The binder covers a largely helical, hydrophobic surface with charged side chains at its rim, on a thioredoxin from Salipaludibacillus keqinensis. It is a 63-residue minibinder that lays two helices against this surface. All structures and binding effects here are computed, not measured in a laboratory.

Target sequence: MKLSNGKCRAFLASFISNVVNHKRNCTPLNQFLQCLNLQVIKIAQRKGIKIMVAPNFSLKVMDSHEERSLEDFQGQALLITFWVSWCPDCQRDLTNKQKLYQSMQTNDLEMLMIHVPGRESNEEAGKKYYDENEFTFPVVVDEDTKMYDKYQCMSVPTTFLLNKEHEIVGRFNDKASFQQMVAEIGNVLSQ

Starting binder: DEYLDLTDEEFRKIRALVDRYARIEAERRAREYPELGDYDRYYEQVRREYIEILREFGIEWRP

Predicted structure:
């Protein structure tokens, strides 16, 4: 059974944009969608659909000796993306993620990009791509493919949406649309 | 695509949500656009729209 159909995410796109940008959410359609989503989550929980706690990590910040761990984001929803520099889908996704990151005006959601050096041909390619595009979102560097494998990624980009309890509530592969991700972000933030 | 297997209680809650918000929107449309329809017509239009949204969430409407 699939709970994440593409058409429902398109209907939710404007609703999610309002939530992310702190716009008022008072239309009857938006209120219906919020209530419906809460009921769908309850149904999923009753059916024993497994809610997976995100695997813990402690990874070095790109171009730094500092480390960030999942625990550093305690109490916040988290959007995690595994990426490599050469992949056209990653390139489009990171451009969209940069726009989202710049538009966010809340501390309730954080973004963390995980660069996967084990899938690069050149150890410096990720940093080069990041710097050349003047990205500002935070990046940590995987150990080869250690966390990529532990999160059971099958492709790049792969994005995980974590709620405030750091349970994985959304998973988006290279074929997921940006509108689909934004819709799920709104669901998490409206809880 | 597969549908969620809802209990009668779960479906009753979803039916109530559809009815509540379809009534609110139909009242608004009847007030703002009376030349294009009446409350009953707007209610049926909005109800169908919301039922289609349910289908996209994997919820089959029960008459």
């Amino acid at each position: 059974m699939k709970l994440s159909n593409g058409k429902c995410r398109a209907f939710l796109a404007s609703f999610i944009s309002n939530v992310v940008n702190h716009k008022r959410n008072c239309t009857p359609l938006n209120q219906f969608l919020q209530c419906l989503n809460l009921q769908v989550i309850k149904i999923a929980q009753r059916k024993g659909i497994k809610i997976m706690v995100a695997p813990n990590f402690s990874l070095k910040v790109m171009d730094s000796h500092e480390e960030r761990s999942l625990e550093d984001f305690q109490g916040q929803a988290l959007l995690i993306t595994f990426w490599v520099s050469w992949c056209p889908d990653c390139q489009r996704d990171l451009t969209n993620k940069q726009k989202l990151y710049q538009s966010m005006q809340t501390n309730d959601l954080e973004m963390l990009m995980i660069h996967v050096p084990g899938r690069e041909s050149n150890e410096e390619a990720g940093k080069k791509y990041y710097d050349e595009n003047e990205f500002t979102f935070p990046v940590v560097v995987d150990e080869d493919t250690k966390m990529y494998d532990k999160y059971q990624c099958m492709s790049v980009p792969t994005t995980f949406l974590l709620n405030k309890e750091h349970e994985i509530v959304g998973r988006f592969n290279d074929k997921a649309s940006f509108q689909q991700m934004v819709a799920e972000i709104g669901n998490v933030l409206s809880q | 695509d597969e549908y969620l297997d809802l209990t009668d209680e779960e479906f009753r809650k979803i039916r109530a949500l559809v009815d509540r918000y379809a009534r609110i929107e139909a009242e608004r449309r009847a007030r703002e656009y009376p030349e294009l329809g009446d409350y009953d017509r707007y209610y049926e239009q909005v109800r169908r729209e919301y039922i289609e949204i349910l289908r996209e969430f994997g919820i089959e409407w029960r008459p």

Each trial makes replacements in the working design, the best binder so far, and is compared with it.

The first trial, E10Y+Y21T, gives a binder predicted to be impaired. In the working design, binder E10 rests against target I43 and forms a salt bridge with R46, while binder Y21 covers target P28, Q31, F32 and C35. The variant cannot be placed reliably. Tyrosine lacks the charge and threonine the broad ring, so either loss could be responsible.

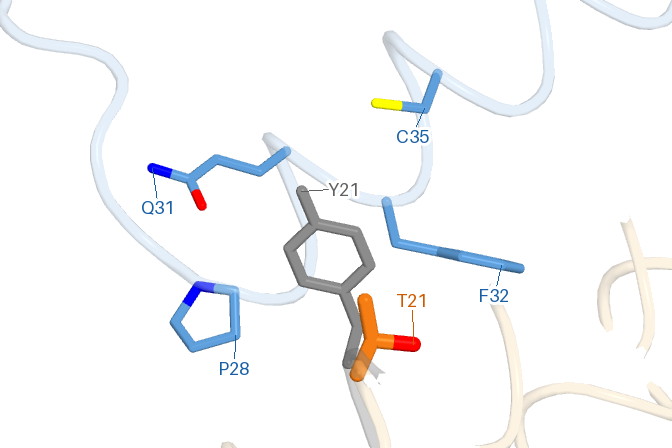
Y21T is laid onto the earlier pose beside target P28, Q31, F32 and C35, with the old side chain gray, the new one orange and the target blue. Each close-up shows one of several predicted models, with close polar atoms joined by dashes; only those that persist from model to model count as bonds in the text.

If the binder takes on L4I+Y50W+E56M, its engagement with the target is expected to weaken. Binder L4, in the opening loop, touches target I43. In the second helix, Y50 meets target L29 and F32, and E56 meets target F11. The variant's pose is uncertain, and the old contacts do not single out a cause.

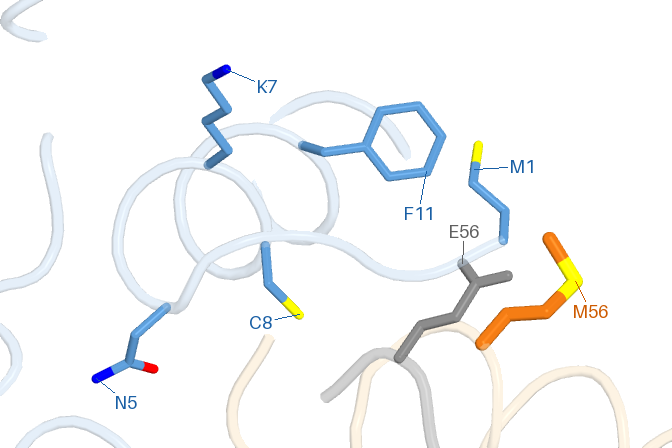
E56M is shown with target M1, N5, K7, C8 and F11.

For Y50W+E52D+L54V, the predicted binding outlook is positive. Binder W50 keeps the tyrosine's contacts with target L29 and F32 and adds P28, plausibly because its larger ring covers more hydrophobic surface. V54 still meets target L36, and position 52 has no lasting contact before or after. Binder Y21 lets go of target P28, and binder I53 of target F32. Since Y50W was also in the previous trial, its companions evidently matter. This variant becomes the working design.

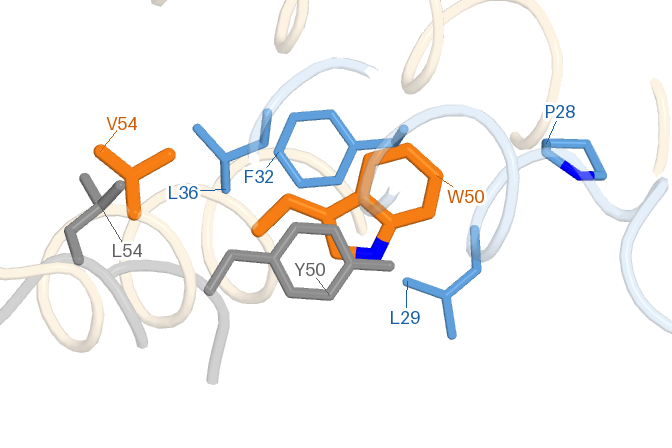
Y50W and L54V are shown with target P28, L29, F32 and L36.

Bearing E10R+E25L+E56R, the binder is predicted to bind much less strongly. E10R puts a positive charge where glutamate paired with target R46, which may cause repulsion. Binder E25 lay against target P28, and E56 had no stable partner in this working design. No dependable pose emerges to separate the effects.

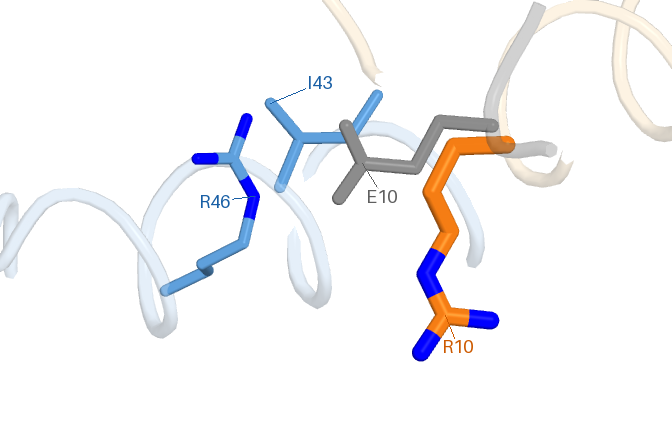
E10R is laid onto the earlier pose beside target I43 and R46.

The set L4W+E10D+F57H falls far below the working design in the predictions. Binder L4 only grazed target I43 and K47, whereas F57 sat against target L36, N37 and V40. Histidine offers less hydrophobic surface there, and aspartate at position 10 keeps the charge but may fall short of target R46. Both are inferences, as the variant has no convincing placement.

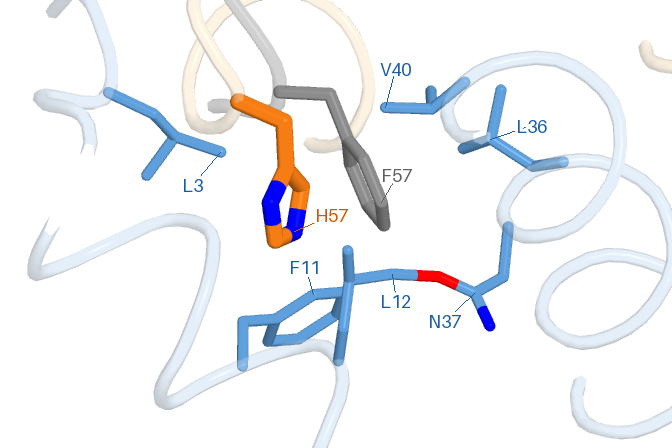
F57H is laid onto the earlier pose among target L3, F11, L12, L36, N37 and V40.

F57K+E60K renders the modelled binder far stickier toward the target. Binder K57 retains the phenylalanine's contacts with target L36 and V40, and now hydrogen-bonds to N37 and forms a salt bridge with E184. Lysine seems suited to this boundary: its hydrocarbon stem lies on nonpolar residues while its charged tip reaches polar ones. Loop position 60 has no steady partner in either form, though its charge reversal may contribute. Binder L4 settles against target I43 and binder I53 gains target Q180, while E10 packs less against target R46 but keeps the salt bridge. Both replacements are carried forward.

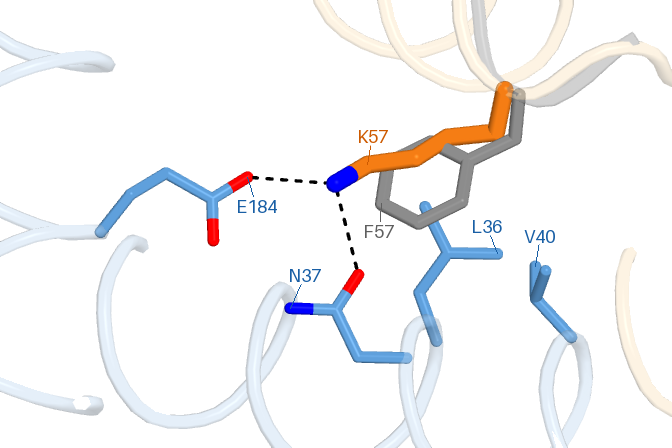
F57K is shown with target L36, N37, V40 and E184, the old binder laid onto the new pose.

For D5T+T7F+I53H, the computed verdict is a severely impaired binder. Binder D5 made a backbone hydrogen bond to target R46 and a salt bridge with K47, T7 brushed R46, and I53 touched target Q180. The new pose is unreliable, but threonine cannot supply the salt bridge, and histidine may be too polar for its surroundings.

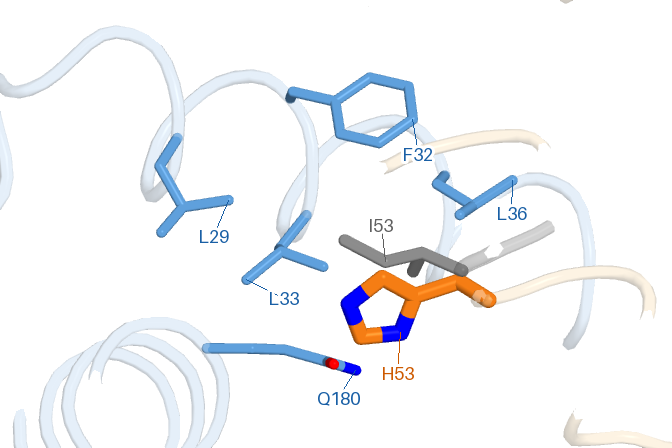
I53H is laid onto the earlier pose among target L29, F32, L33, L36 and Q180.

With L6Y+V18A, engagement will likely be greatly reduced. Binder L6 leaned on target I43, and V18, in the first helix, on target F32. The variant finds no clear position. Tyrosine may crowd the first site, and alanine may leave a gap at the second.

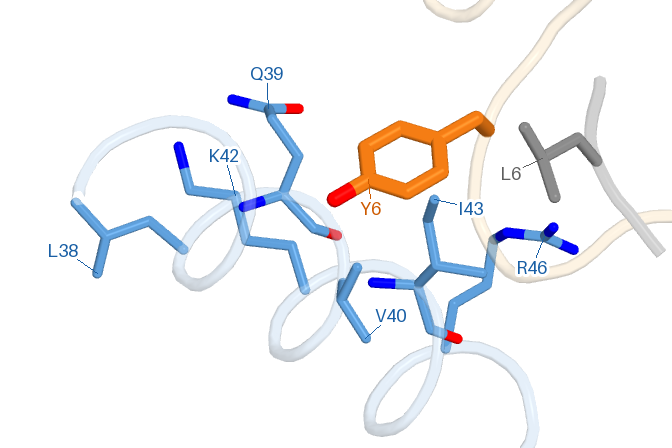
L6Y is laid onto the earlier pose near target L38, Q39, V40, K42, I43 and R46.

The outlook for E10K+K57E is strongly negative in the predictions. Binder E10 paired with target R46, and binder K57 with target E184. Swapping the charges preserves the binder's net charge but would set like against like at both sites, a plausible reason why no firm pose is found.

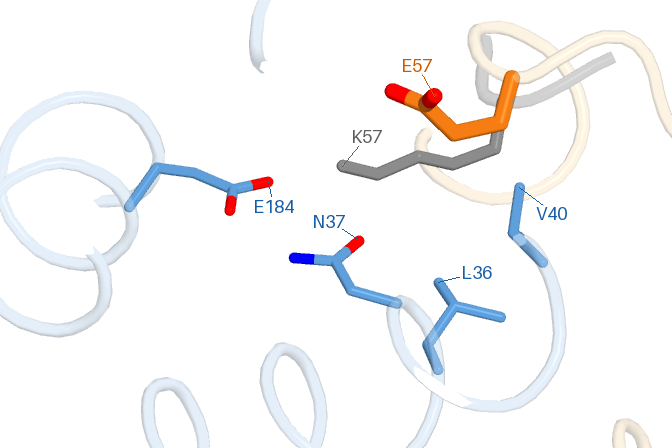
K57E is laid onto the earlier pose beside target L36, N37, V40 and E184.

Carrying E25V+Y42M, the binder is expected to bind far more weakly. Binder E25 touched target P28, and Y42, in the second helix, had no persistent target contact. The variant cannot be positioned with confidence, and these sparse contacts do not explain so large a drop.

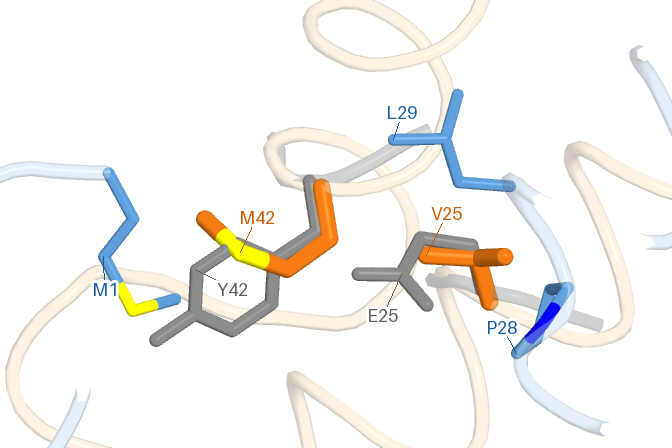
E25V and Y42M are laid onto the earlier pose near target M1, P28 and L29.

E10F+L36F is predicted to underperform the working design by a wide margin. Phenylalanine at binder position 10 might still cover target I43, but it cannot form the salt bridge with R46. The binder's own L36, in a loop, only skimmed target K2 and L3. With the pose unresolved, the lost charge pair is just the more obvious suspect.

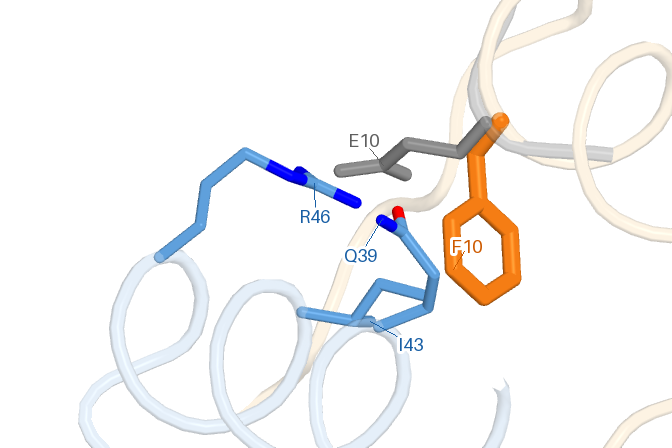
E10F is laid onto the earlier pose beside target Q39, I43 and R46.

I14L+L36N+I53F leaves the modelled binder much less sticky. Binder I14 lay against target L36 and Q39, binder I53 against target Q180, and the binder's L36 was marginal to the interface. No trustworthy pose results. Positions 14 and 53 stay hydrophobic, so a poor match in shape is one possibility.

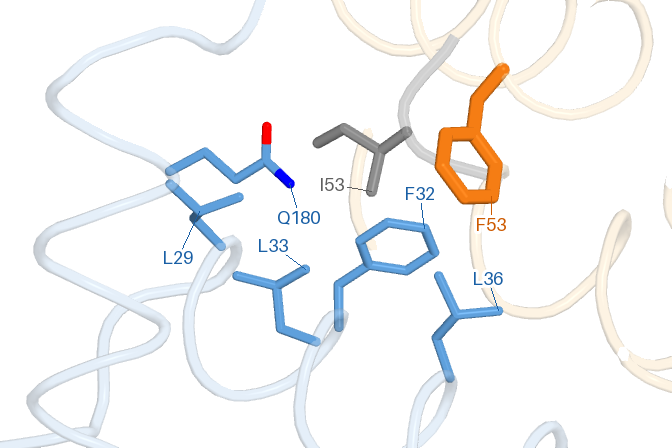
I53F is laid onto the earlier pose among target L29, F32, L33, L36 and Q180.

For L17I+E56M, the computed verdict is a greatly improved binder. Binder I17 meets target F32 and C35, as leucine did. Where E56 had no steady contact, methionine reaches target K175 and A176, its flexible, nonpolar chain probably suiting the lysine's stem and the alanine's methyl group. Binder E10 regains its packing against target R46, and binder I53 against target F32. Neither replacement is tested alone, and E56M also appeared in the unfavorable second trial, so any benefit may depend on context. The pair joins the working design.

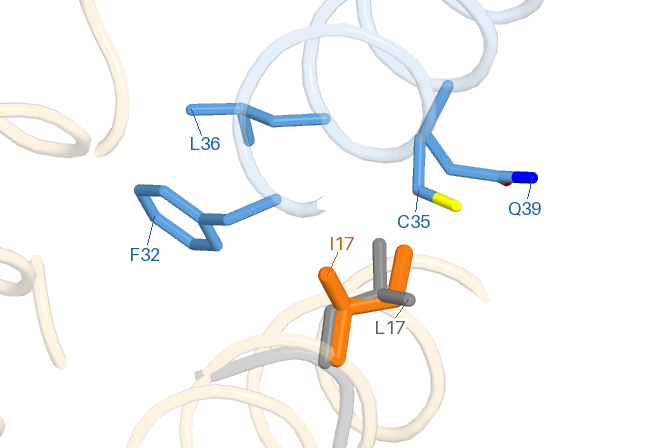
L17I is shown with target F32, C35, L36 and Q39.

If the binder takes on D5Y+Y21K+K57L, its predicted engagement drops sharply. The backbone of binder D5 bonded to target R46, and binder Y21 covered target Q31, F32 and C35. The variant's placement is doubtful. Lysine at position 21 gives up the aromatic face, while leucine at 57 could meet target L36 and V40 but cannot bond to N37 or E184.

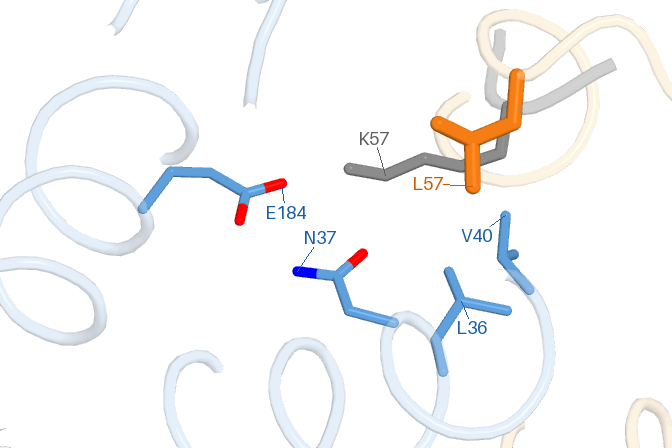
K57L is laid onto the earlier pose beside target L36, N37, V40 and E184.

For E10F+I59D, the computed outlook is very poor, with no settled pose. Binder E10 again loses its charge pairing with target R46. Binder I59, in the closing loop, lightly touched target L36 and V40, where aspartate may be an unwelcome charge.

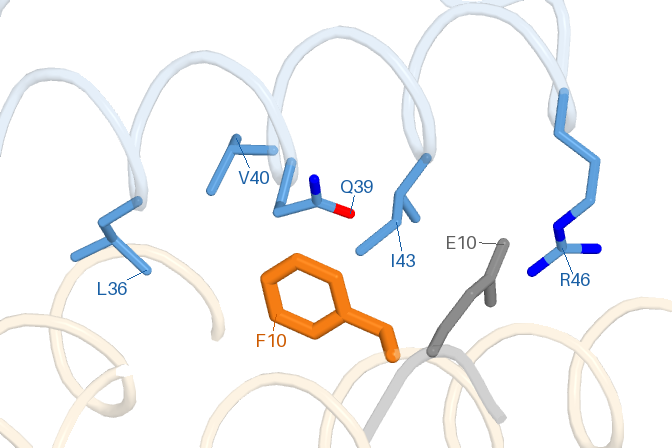
E10F is laid onto the earlier pose near target L36, Q39, V40, I43 and R46.

The best design overall is the starting binder with L17I+Y50W+E52D+L54V+E56M+F57K+E60K. It is predicted to bind far better than the start, and its interface is modelled with confidence.

Final binder: DEYLDLTDEEFRKIRAIVDRYARIEAERRAREYPELGDYDRYYEQVRREWIDIVRMKGIKWRP

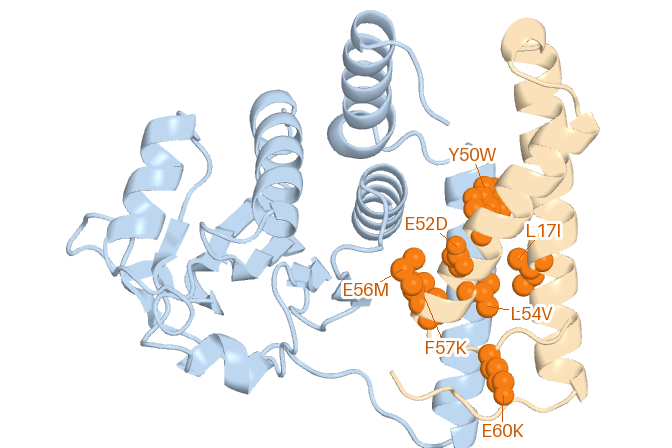
The final complex shows the target in pale blue and the binder in pale orange, with side chains that differ from the start as orange spheres.

The predictions favor a hydrophobic center with matched charges at its edges. Target P28, L29, F32, C35 and L36 are covered by aromatic side chains at binder positions 21 and 50 and branched aliphatic ones at 14, 17, 18, 53 and 54. Binder leucines 4 and 6 cover target I43, and methionine at 56 extends the interface to target K175 and A176. For the charged sites, the predictions favor glutamate at binder position 10, facing target R46, and lysine at 57, reaching target N37 and E184.

They disfavor sets that remove or reverse those charges, shorten E10, strip the ring from Y21, shrink V18, or put rings at 6 or 53. Every trial combines replacements, so these preferences are inferred from groups and not established position by position.